Client: The target is a DUF4440 domain-containing protein from a Candidatus Melainabacteria bacterium.

Target sequence: MDTTTVQYEIQVLEDKLVEAELRPDPNFFQTYLDDNAIMVNEGNAAMMKDKVVAAHQPGAGPKFTRVEMFDMQIIDHGTAAVVVCNGEYEMPGKTHKLKFTRTWVKKPEGWRIVSGTVA

Starting nanobody, numbered sequentially along the chain: QVQLQESGGGLVQAGGSLRLSCAASGRTSDIFIIGWFRQAPGKEREFVATVLLKRGRTVYADFVKGRFTLSRDNAKNMVYLQMNSLKPEDTAVYYCGADGLNYTPKRIDDLEYWGQGTQVTVSS

Here is the predicted structure of the unmutated complex.
């Protein structure tokens, strides 16, 4: 039965996302962001897919030595799943602590991120 | 390439235990995810338990309910599934599956490498 597989599928994708944040790797975001996805970082203008992909090109942003997501909750809504987690992003001499939400929607081609927030 | 070989299946009475083993060989450093799936006759293959190797995160299907434990021996490239409190509905061919880190759109259970499977039969 496939109803228990949402947790598995989303957890795998979330671990791939962590890897893509760390390397960085724009190809994850090119693939898994919906074309109409919107990302909101508190206090900043919302970012659409093209800006998110650009921000993950090598050299485009800070270089992290460790990225970790923890306390993750994956809430299954059938054709959608909501993820809430804490994150730590480490650079030399600094650690940033963040809180994330991400909404995944299952499309015919598979799961896609349609929305996310960072606080 | 990666080669996967399962062992440890067999016939057991309900309430019993089995330990499955998966030996990985070849370019095992490329594996991002490895674990266990099962397929009963006339049914689709379903997820049982996997480990996401970069973070060491183990994920279990809900039906496992603490009855199965995935473990591994990295030095020997072995992945194990300890199956306790077995029920007749656990009867299936159990497959070891693995995939590398990739972003090609495909189903999550569409893994690149599979073993040949090992039969587990649980009698009442």

Consultant: All structures and effects here come from computation, and none from experiment.

Client: The first variant combines L52H in CDR2 with L101R in CDR3. The binder's L52 rests against target Q11, V12 and D15, and its L101 against target K16 and E19.

Consultant: Predicted binding is much weaker, and the nanobody has no reliable placement. Histidine may be too polar beside target V12, and arginine may be repelled by target K16, but their effects can't be separated. The starting sequence remains the working design.

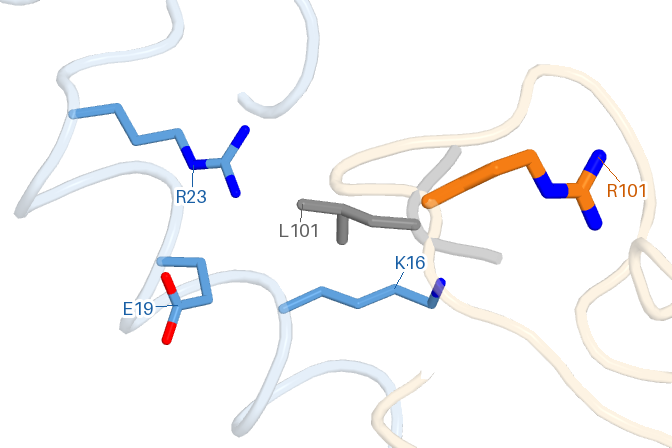
L101R beside target K16, E19 and R23, with the old side chain gray, the new one orange and target residues blue. Dashes in these pictures mark polar contacts in a single prediction; only those that persist from model to model count as bonds in the text.

Client: What about R55D with L101Y? The binder's R55 hydrogen-bonds to the backbone of target M69, and its L101 touches target K16 and E19.

Consultant: The modelled interface deteriorates sharply, leaving the binding position uncertain. Aspartate cannot donate arginine's hydrogen bond and brings negative charge toward an acidic patch, though the larger tyrosine could also be responsible. Neither change is kept.

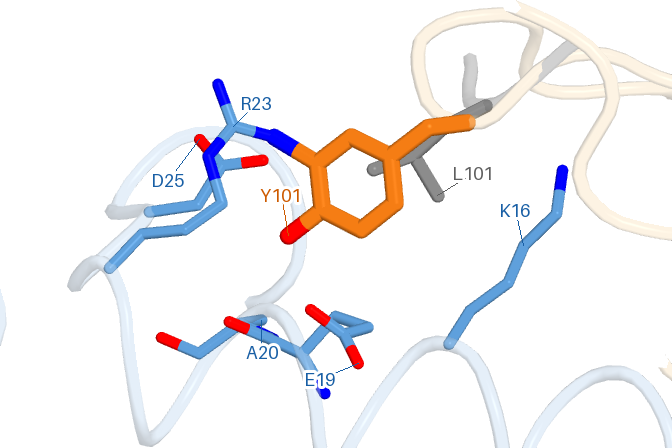
L101Y with target K16, E19, A20, R23 and D25.

Client: And L52Y alone, replacing the leucine that meets target Q11, V12 and D15?

Consultant: Predicted affinity falls, so leucine stays. No dependable pose emerges, but the ring may be too bulky to fit against this target helix.

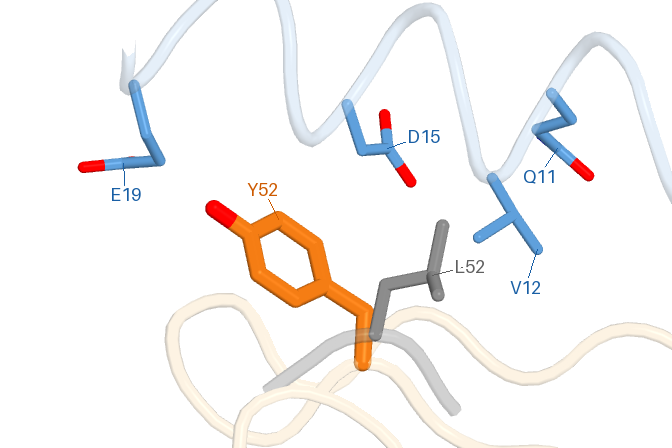
L52Y with target Q11, V12, D15 and E19.

Client: Suppose that same L52Y comes with Y103W. The binder's Y103, in CDR3, lies against target D25, N27, F28 and Y32.

Consultant: The pair is predicted to be very harmful and is dropped. The placement is again uncertain. Since the loss exceeds that of L52Y alone, tryptophan probably adds a cost, at least in this combination.

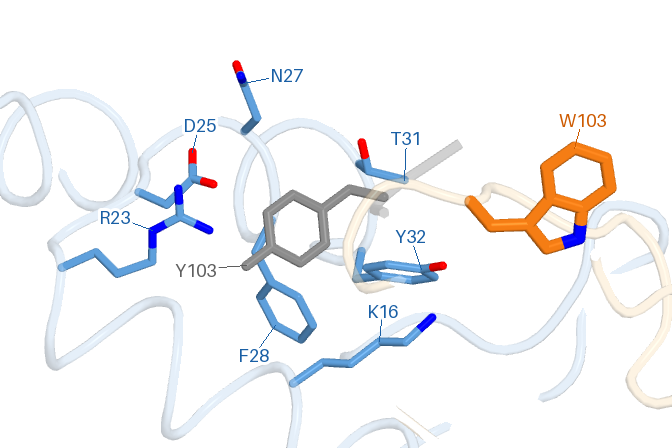
Y103W laid onto the earlier design's pose, with target K16, R23, D25, N27, F28, T31 and Y32.

Client: How do R55N and R57S fare together in CDR2? R55 bonds to target M69's backbone, while R57 touches target Q11 and forms a salt bridge with target D15.

Consultant: They are predicted to diminish binding, so both arginines stay. There is no trustworthy geometry to inspect. Serine cannot make the salt bridge, a plausible cause, but neither change is isolated.

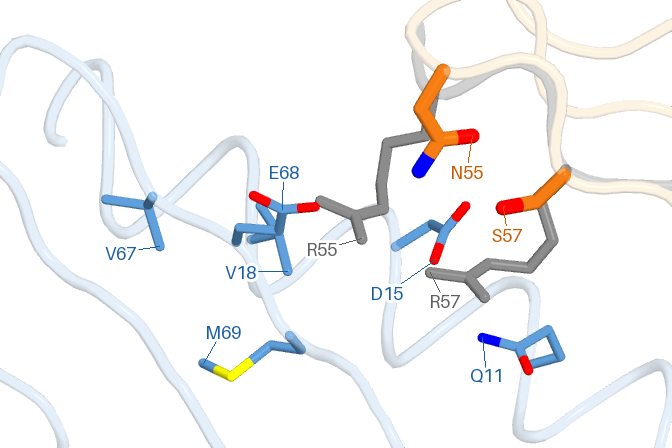
R55N and R57S laid onto the earlier design's pose, with target Q11, D15, V18, V67, E68 and M69.

Client: What does I108L do? That CDR3 isoleucine sits against target Y8 and E9.

Consultant: Predicted binding is essentially unchanged. Leucine meets the same residues, suggesting that branching matters little at this size. The working design keeps isoleucine.

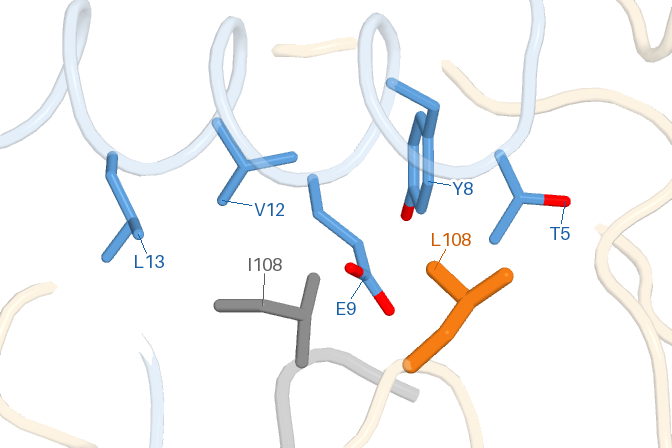
I108L with target T5, Y8, E9, V12 and L13.

Client: And R55K, at the arginine that bonds to target M69's backbone?

Consultant: It is predicted to be harmless, without a gain, and isn't adopted. Lysine finds no lasting partner and the nanobody shifts: its D62 bonds to the backbone of target T3, and its T104 meets target T31. The original bond seems dispensable, perhaps because these contacts compensate.

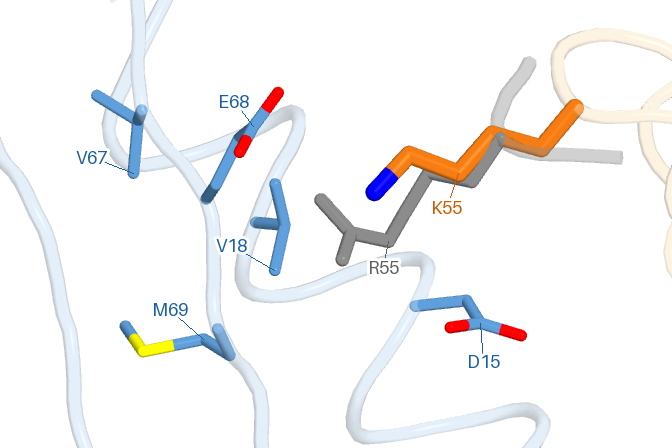
R55K with target D15, V18, V67, E68 and M69.

Client: Next is N102H in CDR3, where the asparagine's backbone hydrogen-bonds to target K16.

Consultant: Predicted affinity holds about level. Histidine makes no persistent contact with the target, so that bond apparently contributes little. Asparagine stays.

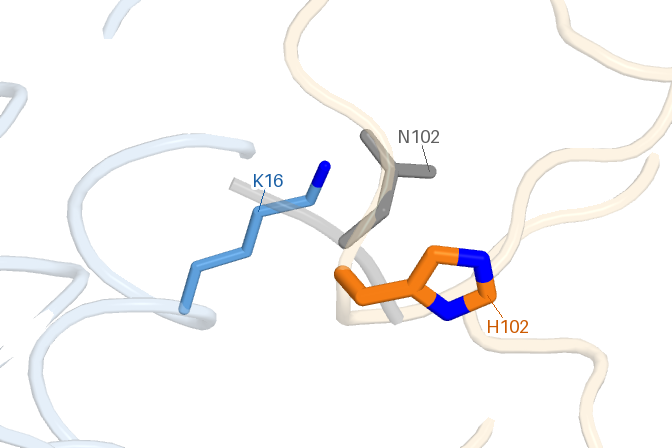
N102H with target K16.

Client: What happens with V59N? This CDR2 valine touches target Y8.

Consultant: The modelled interface is about as good as before, and valine is retained. Asparagine still touches target Y8, while binder D62 gains a bond to target T3's backbone and binder T104 reaches target T31. The position seems to tolerate a small polar side chain.

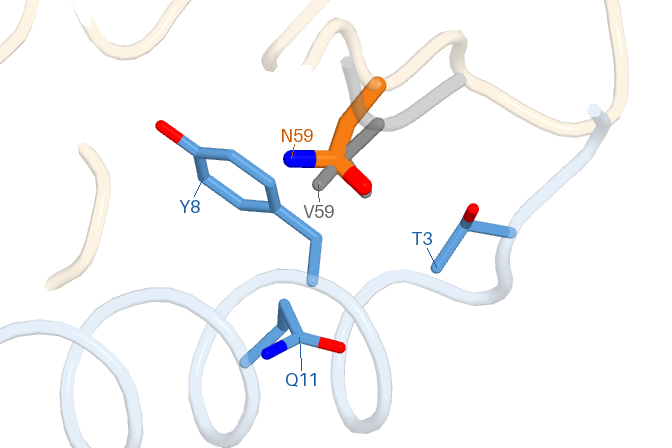
V59N with target T3, Y8 and Q11.

Client: And T50I, at another CDR2 residue lying against target Y8?

Consultant: Predicted binding is stronger, and T50I enters the working design. The partner is still target Y8. Isoleucine keeps threonine's branched shape but replaces its hydroxyl with hydrocarbon, which probably covers the aromatic ring better.

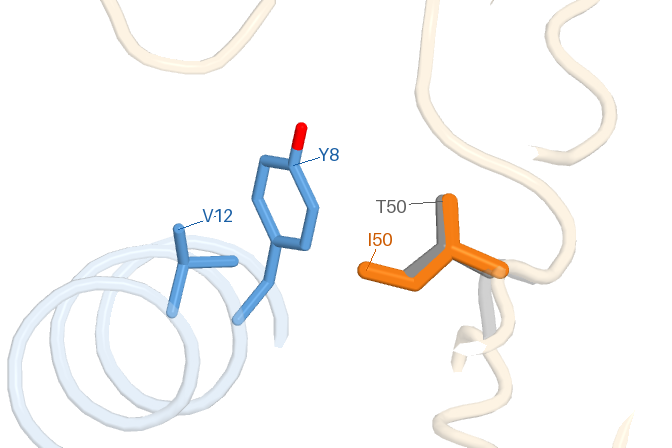
T50I with target Y8 and V12.

Client: On that background, what about Y103S? The tyrosine now contacts target D25, N27 and F28.

Consultant: It is predicted to be neutral, so tyrosine stays for now. The ring's contacts vanish, but the backbones of binder S103 and L101 bond to target K16. Binder I108 also gains contact with target T5 and a backbone bond to target E9. These additions may offset the loss.

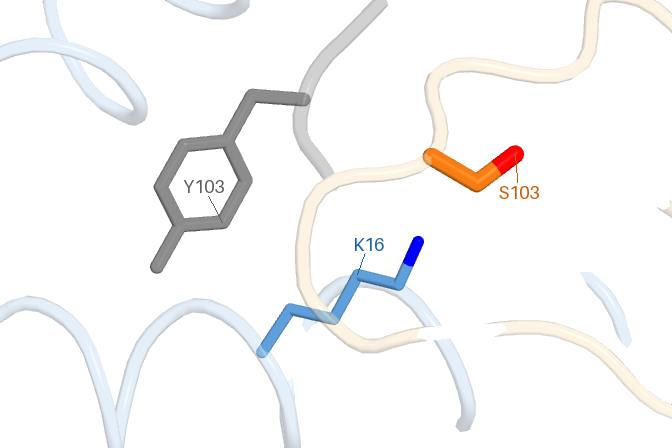
Y103S beside target K16, with the old binder laid onto the new pose.

Client: How about K54F? This CDR2 lysine lies against target E19.

Consultant: Predicted affinity falls steeply, and the change is rejected. The complex has no well-defined arrangement. A likely explanation is that a flexible, positive side chain suits the neighboring glutamate better than a rigid, nonpolar ring.

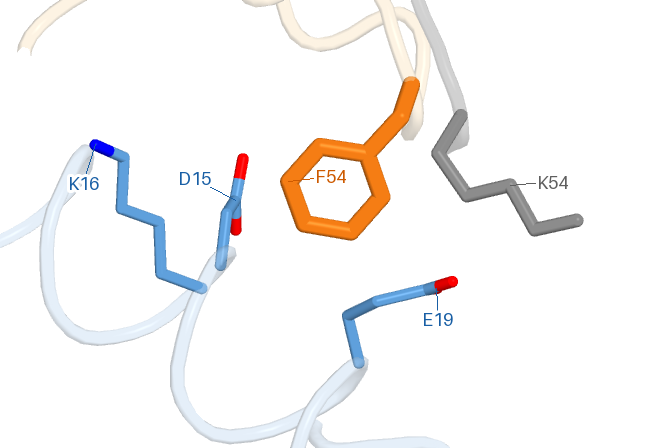
K54F with target D15, K16 and E19.

Client: Now take L101Y with N102W. The binder's L101 touches target K16, E19 and R23, and its N102 has the backbone bond to target K16.

Consultant: The modelled interface deteriorates, and neither is carried forward. Tyrosine keeps leucine's contacts and hydrogen-bonds to target K16, A20 and D25. Tryptophan loses the bond to target K16 but meets target D25, and binder I108 gains a backbone bond to target E9. These contacts don't explain the decline, which can't be assigned to either change.

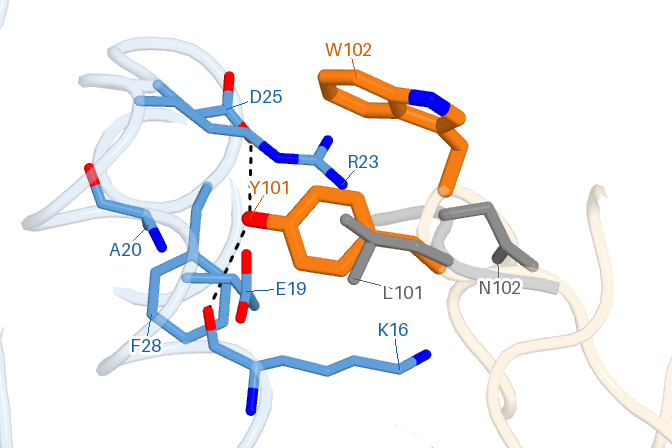
L101Y and N102W with target K16, E19, A20, R23, D25 and F28.

Client: What of L52S, again at the leucine against target Q11, V12 and D15?

Consultant: Predicted binding is far weaker, with no credible pose, so leucine remains. Serine probably leaves target V12 poorly covered. Taken with the tyrosine result, this suggests a need for a medium-sized nonpolar side chain.

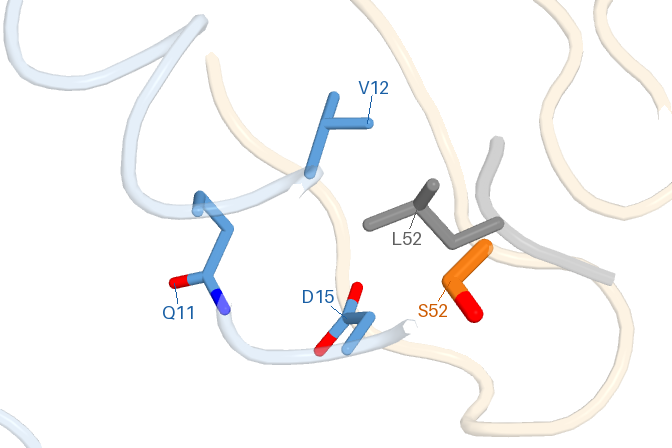
L52S with target Q11, V12 and D15.

Client: Then Y103S with I108F? Binder Y103 contacts target D25, N27 and F28. Binder I108 touches target Y8, E9 and V12, with a backbone bond to Y8.

Consultant: The pair is predicted to boost binding greatly, and both join the working design. Serine's backbone bonds to target K16. Phenylalanine keeps isoleucine's contacts and also reaches target L13. In the binder's framework, E44 and E46 meet target T3, and F47 forms a backbone-to-backbone bond with it.

Y103S alone made little difference, so the gain probably comes from the ring filling hydrophobic space that isoleucine or leucine cannot. However, I108F never appears alone and may depend on the serine.

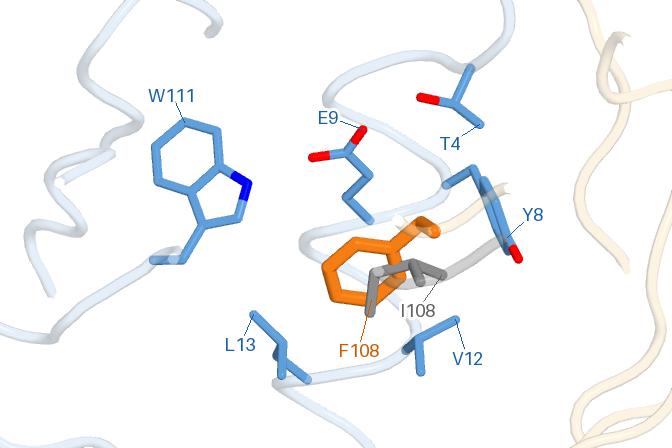
I108F with target T4, Y8, E9, V12, L13 and W111.

Client: And L52I, at the leucine facing target Q11, V12 and D15?

Consultant: Predicted affinity rises, and the change is kept. Isoleucine touches the same residues, so the contacts alone don't explain it. It preserves size and hydrophobicity, and its branching may fit the helix more snugly.

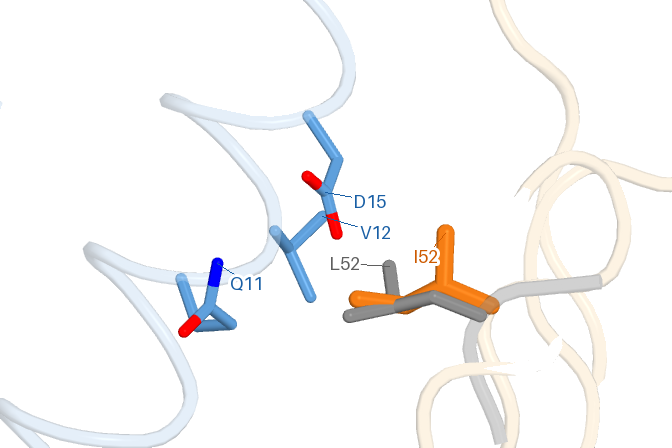
L52I with target Q11, V12 and D15.

Client: Which design is best overall?

Consultant: The one carrying T50I, L52I, Y103S and I108F. Its predicted binding is far stronger than the starting nanobody's, and its interface is modelled with confidence.

Final sequence: QVQLQESGGGLVQAGGSLRLSCAASGRTSDIFIIGWFRQAPGKEREFVAIVILKRGRTVYADFVKGRFTLSRDNAKNMVYLQMNSLKPEDTAVYYCGADGLNSTPKRFDDLEYWGQGTQVTVSS

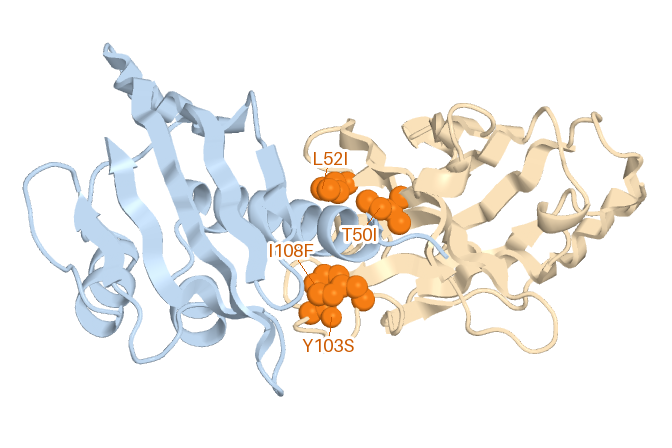
The whole final complex, with the target pale blue, the binder pale orange and side chains that differ from the start as orange spheres.

Client: So what does this target want from a binder?

Consultant: The predictions favor hydrophobic coverage of the helix bearing target Y8, V12 and L13. Binder I50 joins F37, F47 and V59 around target Y8, binder I52 covers target V12, and binder F108, paired with a small S103, extends to target L13.

Beside that patch, they favor positive side chains facing the target's acidic residues. Binder K54 lies against target E19, and in the final model binder R55 and R57 form salt bridges with target E19 and D15, respectively. Binder L101 rests along target K16, E19 and R23.

Binder positions 59 and 102 appear more forgiving, and lysine is tolerated at 55. The predictions argue against tyrosine or serine at 52, phenylalanine at 54, and losing both arginines at 55 and 57. Larger residues at 101 also fare poorly, though they appear only alongside other changes. Extra hydrogen bonds alone are no assurance of stronger predicted binding.